# Shaping a nanobody against a TerB family protein

The target, from a Bacteroides TerB family tellurite resistance protein: MEIRNLSQEEEQKLCRLRDMIVLALSGDGILSAEEELCIKTVMTMKSIKLDYVELVLSDPFAIKDSYPTTHKEKLEYLADIVQLMMSDNKCPIKEIKYCEAISDKLGLSRDDLSTCVEAWSFDYPKAADDYVANGGIIVR

The starting binder, a 116-residue nanobody: QVQLVESGGGLVRTGGSLRLSCAASGSSDSIFLAKWYRQAPGLQREWIATITYSGRTNYASSVEGRFTGSRENEETVYLYLNNLEPEDTAVYYCEVRLYRSSGRYWGQGTQVTVSS

The predicted pose of the binder on its target:
């Protein structure tokens, strides 16, 4: 599978998968069962080809940024990435910084990021506690 | 301008059911996150349910198993109140965060009264 000559839709799929895999590995370098399930679920829902996993793992820097254009899609994109960050009920500072970088690329605010964490805080209460301990603000 | 309206409250006997709704209107914006609260006279406001952009729900232990939240569409959420008890008597409020509008919006509340 070649990266060039992909449609914009396929480029966005690669971008999303890259962001998820890099985030999942950025904490302790180990893909937890919860993170793996979250990534596989998104791959199924978004019809992301299994071959794209090898492309991301071989060279994540070769995958260009290709983000949604509407604010609704951007916020949902970030909220799904935040779910992955929180999915093992942890929220380490390195993953928070990665989510902040994605938020910046999307043109979203820190309030938008905090709202995404709030949306998942009842599912992952220990991760929400970590986020606050690392200086985040949420209403729970 | 955004208007948030709760409805569906009323008087019901113990064991009865009601459906509350929370609708955002007057804009092209959509609900990203909805929370249901209730407040009985003389008591502090109590969080009872959250409904997210994806339809995921969470509940306070006091109502779990009896209350069910859902999304009708991008502008409306529901709270189904089942097996009601007198202790559920309160004004029920919806708080929402919209996708594009900053801040949080509250409705005026809807009264639920459960008689023995």
């Amino acid at each position: 599978m070649e990266i060039r000559n992909l449609s914009q839709e396929e480029e966005q799929k690669l971008c999303r998968l890259r962001d998820m895999i890099v985030l999942a590995l950025s904490g302790d370098g180990i893909l937890s069962a919860e993170e793996e399930l979250c990534i596989k679920t998104v791959m199924t829902m978004k019809s992301i080809k299994l071959d794209y996993v090898e492309l991301v793992l071989s060279d994540p820097f070769a995958i260009k940024d290709s983000y949604p254009t509407t604010h609704k899609e951007k916020l949902e994109y970030l909220a799904d990435i935040v779910q992955l960050m929180m999915s093992d009920n942890k929220c380490p500072i390195k993953e928070i910084k990665y989510c902040e970088a994605i938020s910046d690329k999307l043109g979203l605010s820190r309030d938008d990021l905090s709202t995404c964490v709030e949306a998942w805080s009842f599912d992952y209460p220990k991760a929400a506690d970590d986020y606050v301990a690392n200086g985040g603000i949420i209403v729970r | 301008q955004v208007q948030l309206v709760e409805s569906g409250g009323g008087l019901v006997r113990t064991g009865g059911s009601l459906r509350l709704s929370c609708a955002a209107s007057g804009s092209s914006d959509s609900i990203f996150l909805a929370k249901w609260y209730r407040q009985a006279p003389g008591l502090q406001r109590e969080w009872i349910a959250t409904i997210t952009y994806s339809g995921r729900t969470n509940y306070a232990s006091s109502v779990e198993g009896r209350f069910t939240g859902s999304r009708e569409n991008e502008e409306t959420v529901y709270l189904y109140l089942n097996n009601l008890e007198p202790e559920d008597t309160a004004v029920y409020y919806c708080e929402v965060r919209l996708y594009r509008s900053s801040g949080r919006y509250w409705g005026q509340g809807t009264q639920v009264t459960v008689s023995s």

The site is mostly helical. It mixes the target's nonpolar Leu75, Ala79, Ala119, Trp120 and Phe122 with acidic residues such as Glu76, Asp80, Glu118 and Asp123. Numbering runs sequentially along each chain, without an antibody scheme.

All structures and outcomes here are computed predictions, and real binding may differ. Each mutant is compared with the parent sequence, the best design up to that point.

## CDR1

If Phe32→Ile goes into the binder, is the complex more or less stable? It is predicted to be far less stable. Phe32 rests against the target's Leu75, Ala79 and Thr115, whereas the mutant cannot be placed reliably. Isoleucine is also hydrophobic, so the ring's size or flatness probably matters.

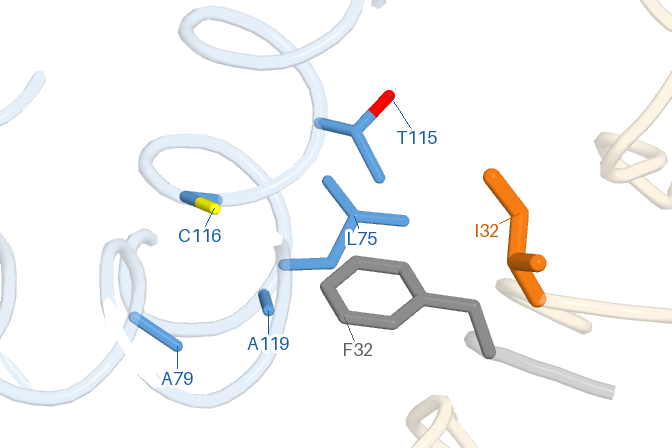
Phe32→Ile, with the old side chain gray, the new one orange, and target residues including Leu75, Ala79 and Thr115 blue. Here and below, any dashes link polar atoms that lie close in one sampled model; some don't hold up in repeat predictions, and the text doesn't count them.

So if we introduce Phe32→Thr, does binding go down? Yes, predicted binding drops sharply, again with no dependable pose. Small, polar threonine seems unable to cover the surface under the ring.

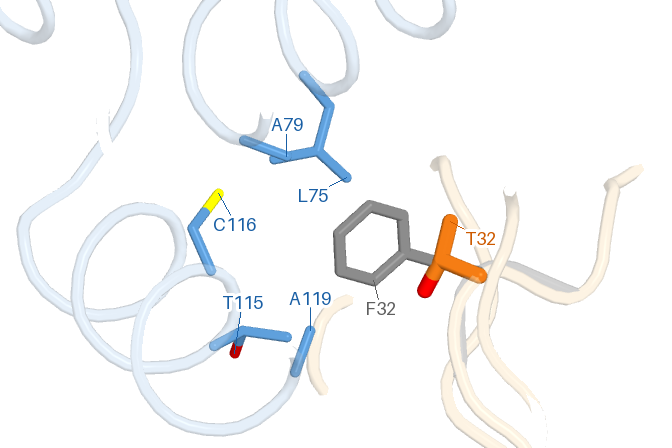
Phe32→Thr laid onto the parent's pose, near target Leu75, Ala79 and Thr115.

Is the mutant with Leu33→Tyr and Lys35→Trp going to bind worse? No, about equally in the model, and the parent sequence stays. Both positions give up the target's Glu118, including the lysine's salt bridge, and both rings lean on Ala119. The binder shifts, bringing its Tyr37 against target Phe122 and its Thr50 into a hydrogen bond with Asp123, which may offset the losses.

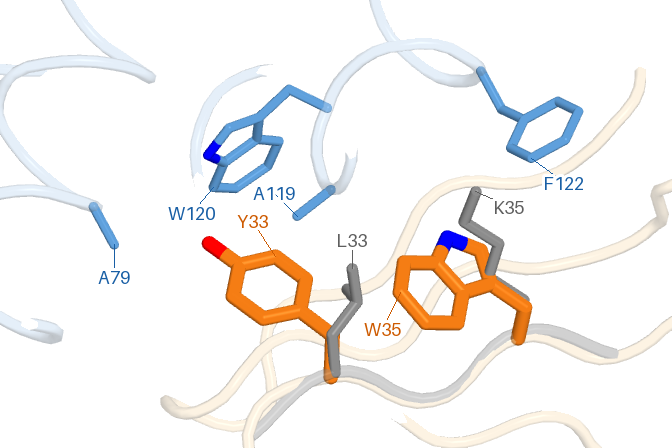
Leu33→Tyr and Lys35→Trp near target Ala119, Trp120 and Phe122, with the old binder laid onto the new pose.

## The edge of CDR3

Is Arg104→Asn deleterious to binding? No, it is predicted to be neutral, and it is not kept. Arginine only grazes the target's Val139 and asparagine makes no lasting contact, so there seems little to lose.

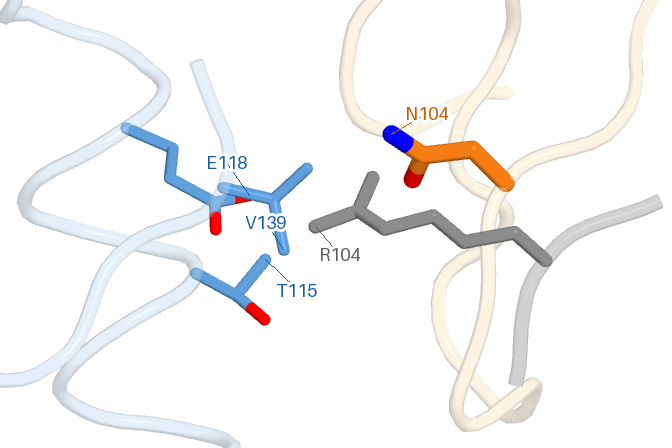
Arg104→Asn with target Thr115, Glu118 and Val139.

## CDR2 and neighboring CDR1

Should the Asn58→Phe mutant bind worse than the parent sequence? Yes, far worse by the prediction. Asn58 lies against the target's Phe122 and hydrogen-bonds to Asp123. Phenylalanine touches both but cannot make that bond, and a nonpolar ring beside a carboxylate is probably costly.

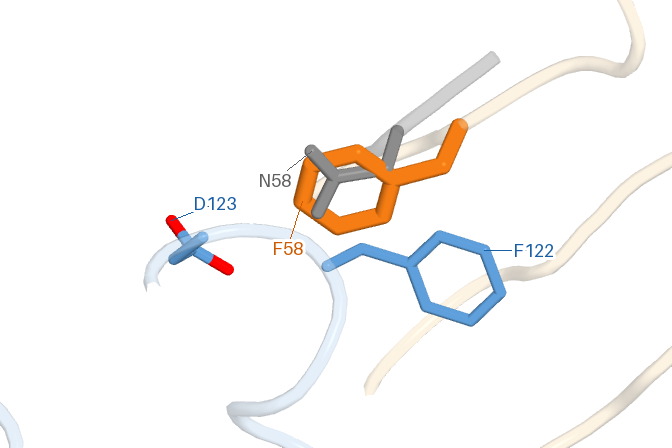
Asn58→Phe beside target Phe122 and Asp123.

With Thr50→Met and Tyr53→Phe, is the complex more or less stable? The modelled complex is less stable. Methionine reaches the target's Ala119 and Phe122, where threonine only brushes Phe122. Phe53 keeps target Glu76 and Ala79 but loses Trp120 and the hydrogen bond to Asp80, while binder Phe32 slips off Ala79. Either change could be responsible.

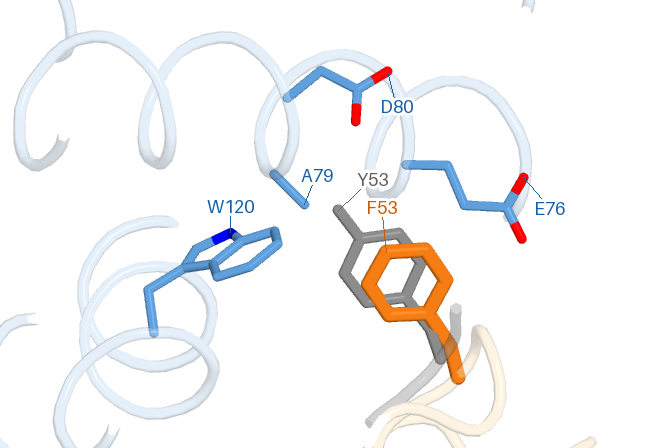
Tyr53→Phe among target Glu76, Ala79, Asp80 and Trp120.

If we introduce Phe32→Val and Ser54→Asn, does binding go down? Yes, it is expected to fall steeply, and no convincing pose emerges. Ser54 has no stable target contact to lose, so the earlier mutants at position 32 make the missing ring the likelier cause.

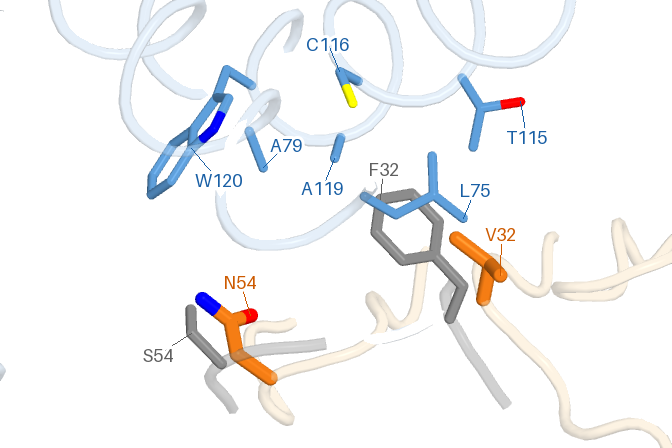
Phe32→Val and Ser54→Asn, with target residues including Leu75, Ala79 and Trp120.

## CDR3 with the other loops

Is the mutant with Thr52→Ser and Arg97→Lys going to bind worse? No, it is predicted to bind better, and it becomes the parent sequence. Lys97 preserves arginine's salt bridge to the target's Asp111 and its hydrogen bond and packing with Thr115. The smaller Ser52 nearly lets go of target Ala119, which binder Tyr53 now reaches. That repacking may help, but neither change can be credited alone.

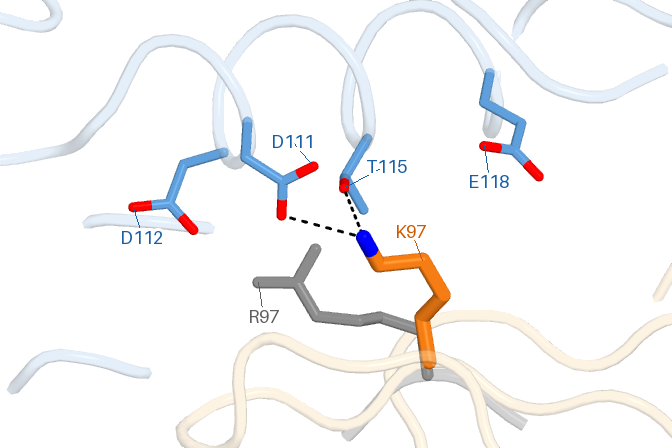
Arg97→Lys near target Asp111, Asp112, Thr115 and Glu118.

Is pairing Lys35→Leu with Lys97→His deleterious? Yes, severely so in the prediction. Leu35 touches the target's Phe122 but forfeits the Glu118 salt bridge and a hydrogen bond to the Val139 backbone. His97 stays on target Thr115, trading the Asp111 salt bridge for a hydrogen bond to Glu118. Removing both positive charges together may suit this acidic patch poorly.

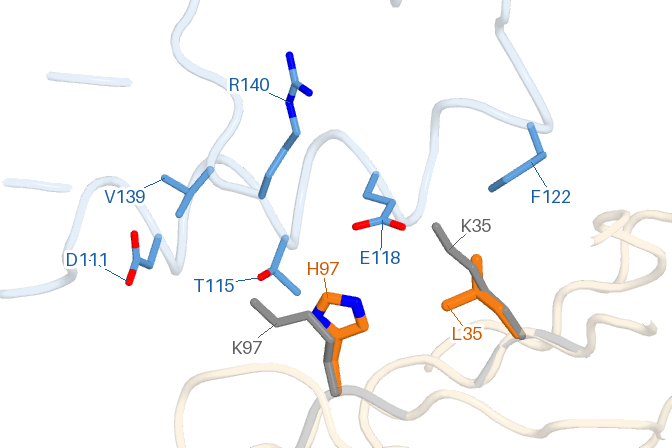
Lys35→Leu and Lys97→His, with target residues including Asp111, Glu118, Phe122 and Val139.

Should a mutant carrying Thr50→Glu and Lys97→Gln bind worse than the parent sequence? Yes, computed binding is much worse. Thr50 sits against the target's Phe122, whereas glutamate brings a negative charge close to Asp123, probably repelling it. Gln97 exchanges target Asp111 and Thr115 for a hydrogen bond to Glu118, and the binder's Leu33 and Lys35 lose their hold on that glutamate.

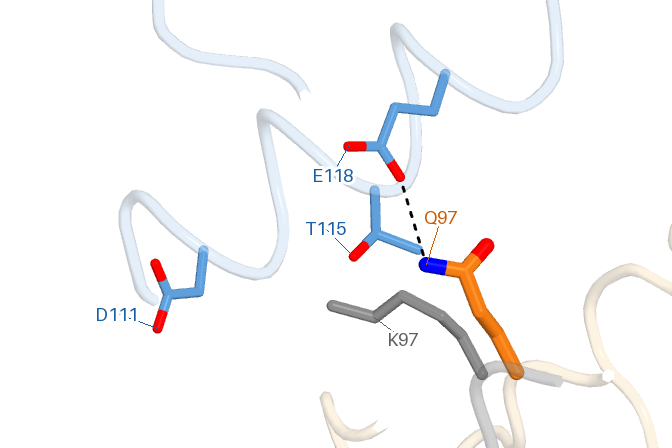
Lys97→Gln near target Asp111, Thr115 and Glu118.

If Thr50→Ala and Tyr99→Ala go in, is the complex more or less stable? It is predicted to be about equally stable, so the parent sequence stands. Ala50 still meets the target's Phe122. Ala99 loses target Leu75 and Glu76 but keeps Lys72 and its own backbone hydrogen bond to His71. Binder Ser30 also moves against Lys72. The tyrosine ring appears dispensable in this setting.

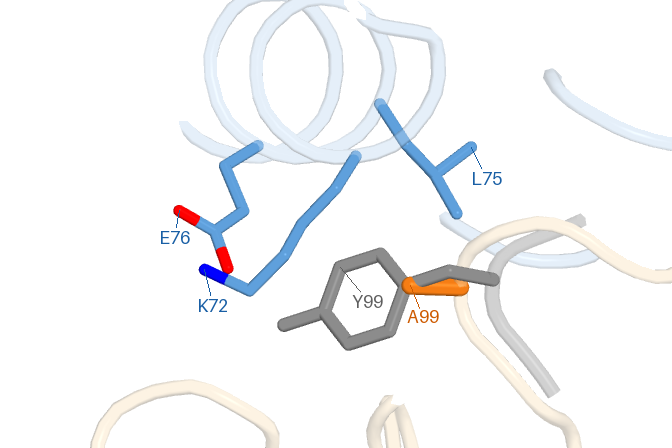
Tyr99→Ala beside target Lys72, Leu75 and Glu76.

Does binding go down if we introduce Tyr53→Arg and Arg100→Tyr? Yes, predicted binding drops greatly, and the binder's placement becomes uncertain. Tyr53 nestles among the target's Glu76, Ala79, Ala119 and Trp120 and hydrogen-bonds to Asp80 and Trp120, while Arg100 touches target His71. Flexible arginine may be a poor substitute for the ring at 53 despite the nearby acids, though the change at 100 could contribute.

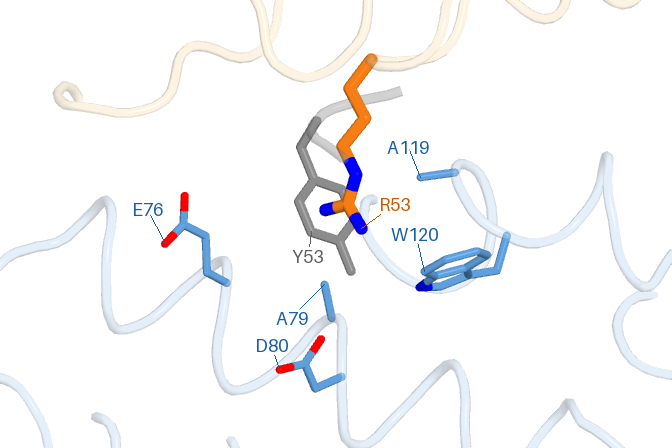
Tyr53→Arg among target Glu76, Ala79, Asp80, Ala119 and Trp120.

Is the mutant with Lys35→Asn and Tyr99→Arg going to bind worse? Yes, far worse in the model, with no trustworthy pose to inspect. Asparagine cannot reproduce lysine's salt bridge to the target's Glu118, and arginine may fit badly where tyrosine meets target Lys72 and Leu75. Both positions have tolerated other replacements, so the cause remains unclear.

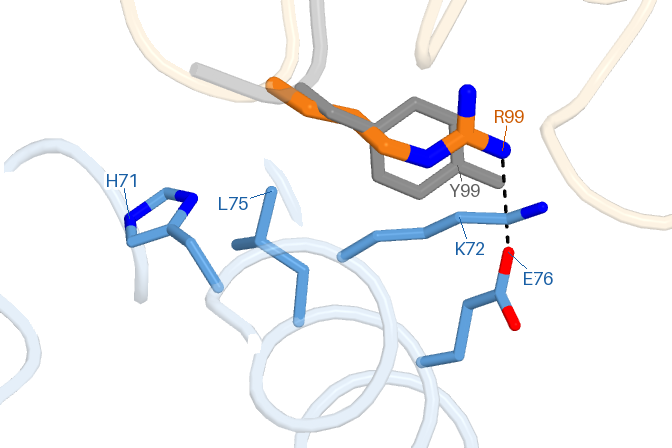
Tyr99→Arg near target His71, Lys72, Leu75 and Glu76.

Is Lys97→Phe deleterious to binding? No, it is predicted to be advantageous, and this mutant becomes the parent sequence. The salt bridge to the target's Asp111 goes, but the ring lies along Thr115, Glu118 and Ala119. The pose shifts: binder Leu33 gains target Trp120, Tyr37 meets Phe122, and Lys35 hydrogen-bonds to the Ala119 backbone. This fit apparently outweighs both the lost charge pair and binder Phe32's departure from Thr115 and Ala119.

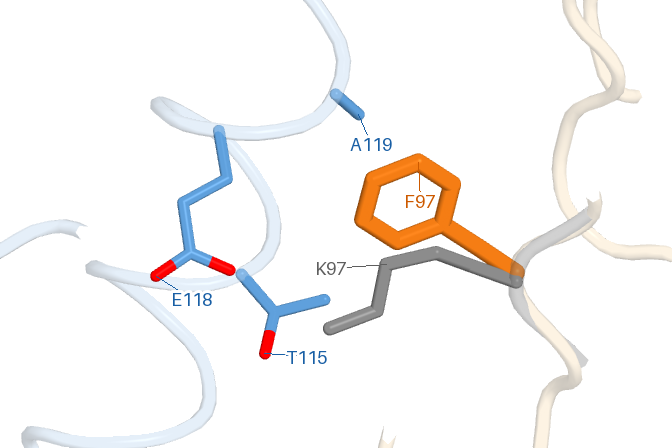
Lys97→Phe near target Thr115, Glu118 and Ala119, with the old binder laid onto the new pose.

## Around the target's Ala79 and Trp120

Should the mutant with Leu33→Ile and Tyr53→Trp bind worse than the parent sequence? No, it is expected to bind better, and both changes are kept. Ile33 retains the target's Ala119 and Trp120. Trp53 still covers target Glu76, Ala79 and Asp80, but gives up Trp120 and hydrogen bonding to Asp80. Binder Phe32 gains Glu76 and Cys116, suggesting that the pair improves the surrounding packing.

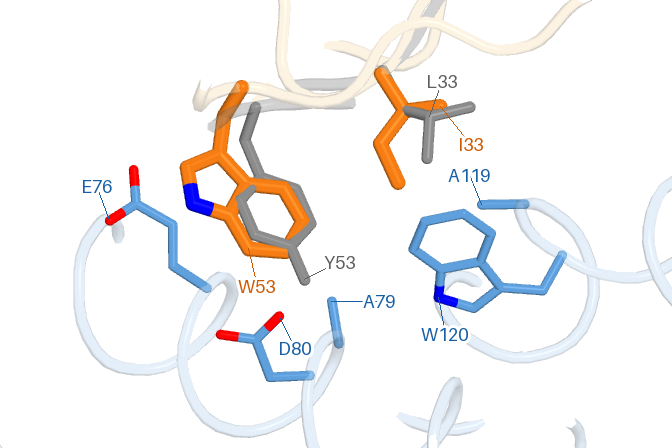
Leu33→Ile and Tyr53→Trp with target Glu76, Ala79, Asp80, Ala119 and Trp120.

## The whole interface

The best design carries Leu33→Ile, Thr52→Ser, Tyr53→Trp and Arg97→Phe, and is predicted to bind far better than the start, with a confidently modelled interface.

Its sequence: QVQLVESGGGLVRTGGSLRLSCAASGSSDSIFIAKWYRQAPGLQREWIATISWSGRTNYASSVEGRFTGSRENEETVYLYLNNLEPEDTAVYYCEVFLYRSSGRYWGQGTQVTVSS

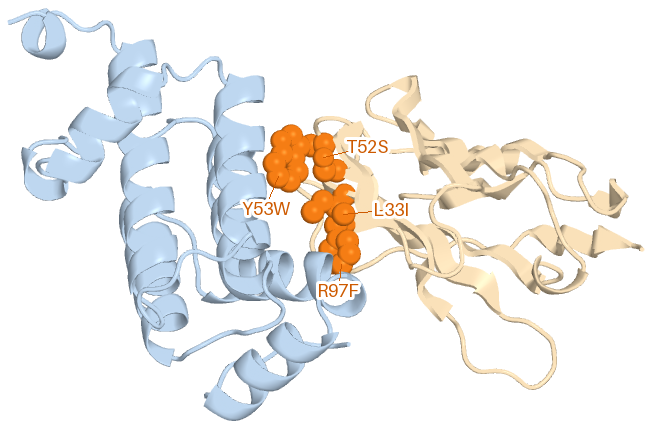
The final complex, with the target pale blue, the binder pale orange and the side chains that differ from the start as orange spheres.

What does this target want from a binder? The predictions favor aromatic rings against its helices: Phe32 on target Leu75, Glu76, Ala79 and Cys116, Trp53 on Glu76, Ala79 and Asp80, and Phe97 on Thr115, Glu118 and Ala119. The binder's aliphatic Ile33 covers Ala119 and Trp120, while its framework Tyr37 and Trp47 meet Phe122.

They also favor polar partners for the acids. In the final pose, the binder's Lys35 forms a salt bridge with target Asp123, its Thr50 and Asn58 hydrogen-bond to the same residue, and its Arg56 pairs with Asp80. Binder positions 99 and 104 appear more forgiving, at least of alanine and asparagine respectively.

The predictions argue most directly against small branched residues at binder position 32 and phenylalanine at 58. Paired changes also suggest avoiding an acid at 50, arginine at 53 or 99, and the loss of positive charge at 35 and 97 together.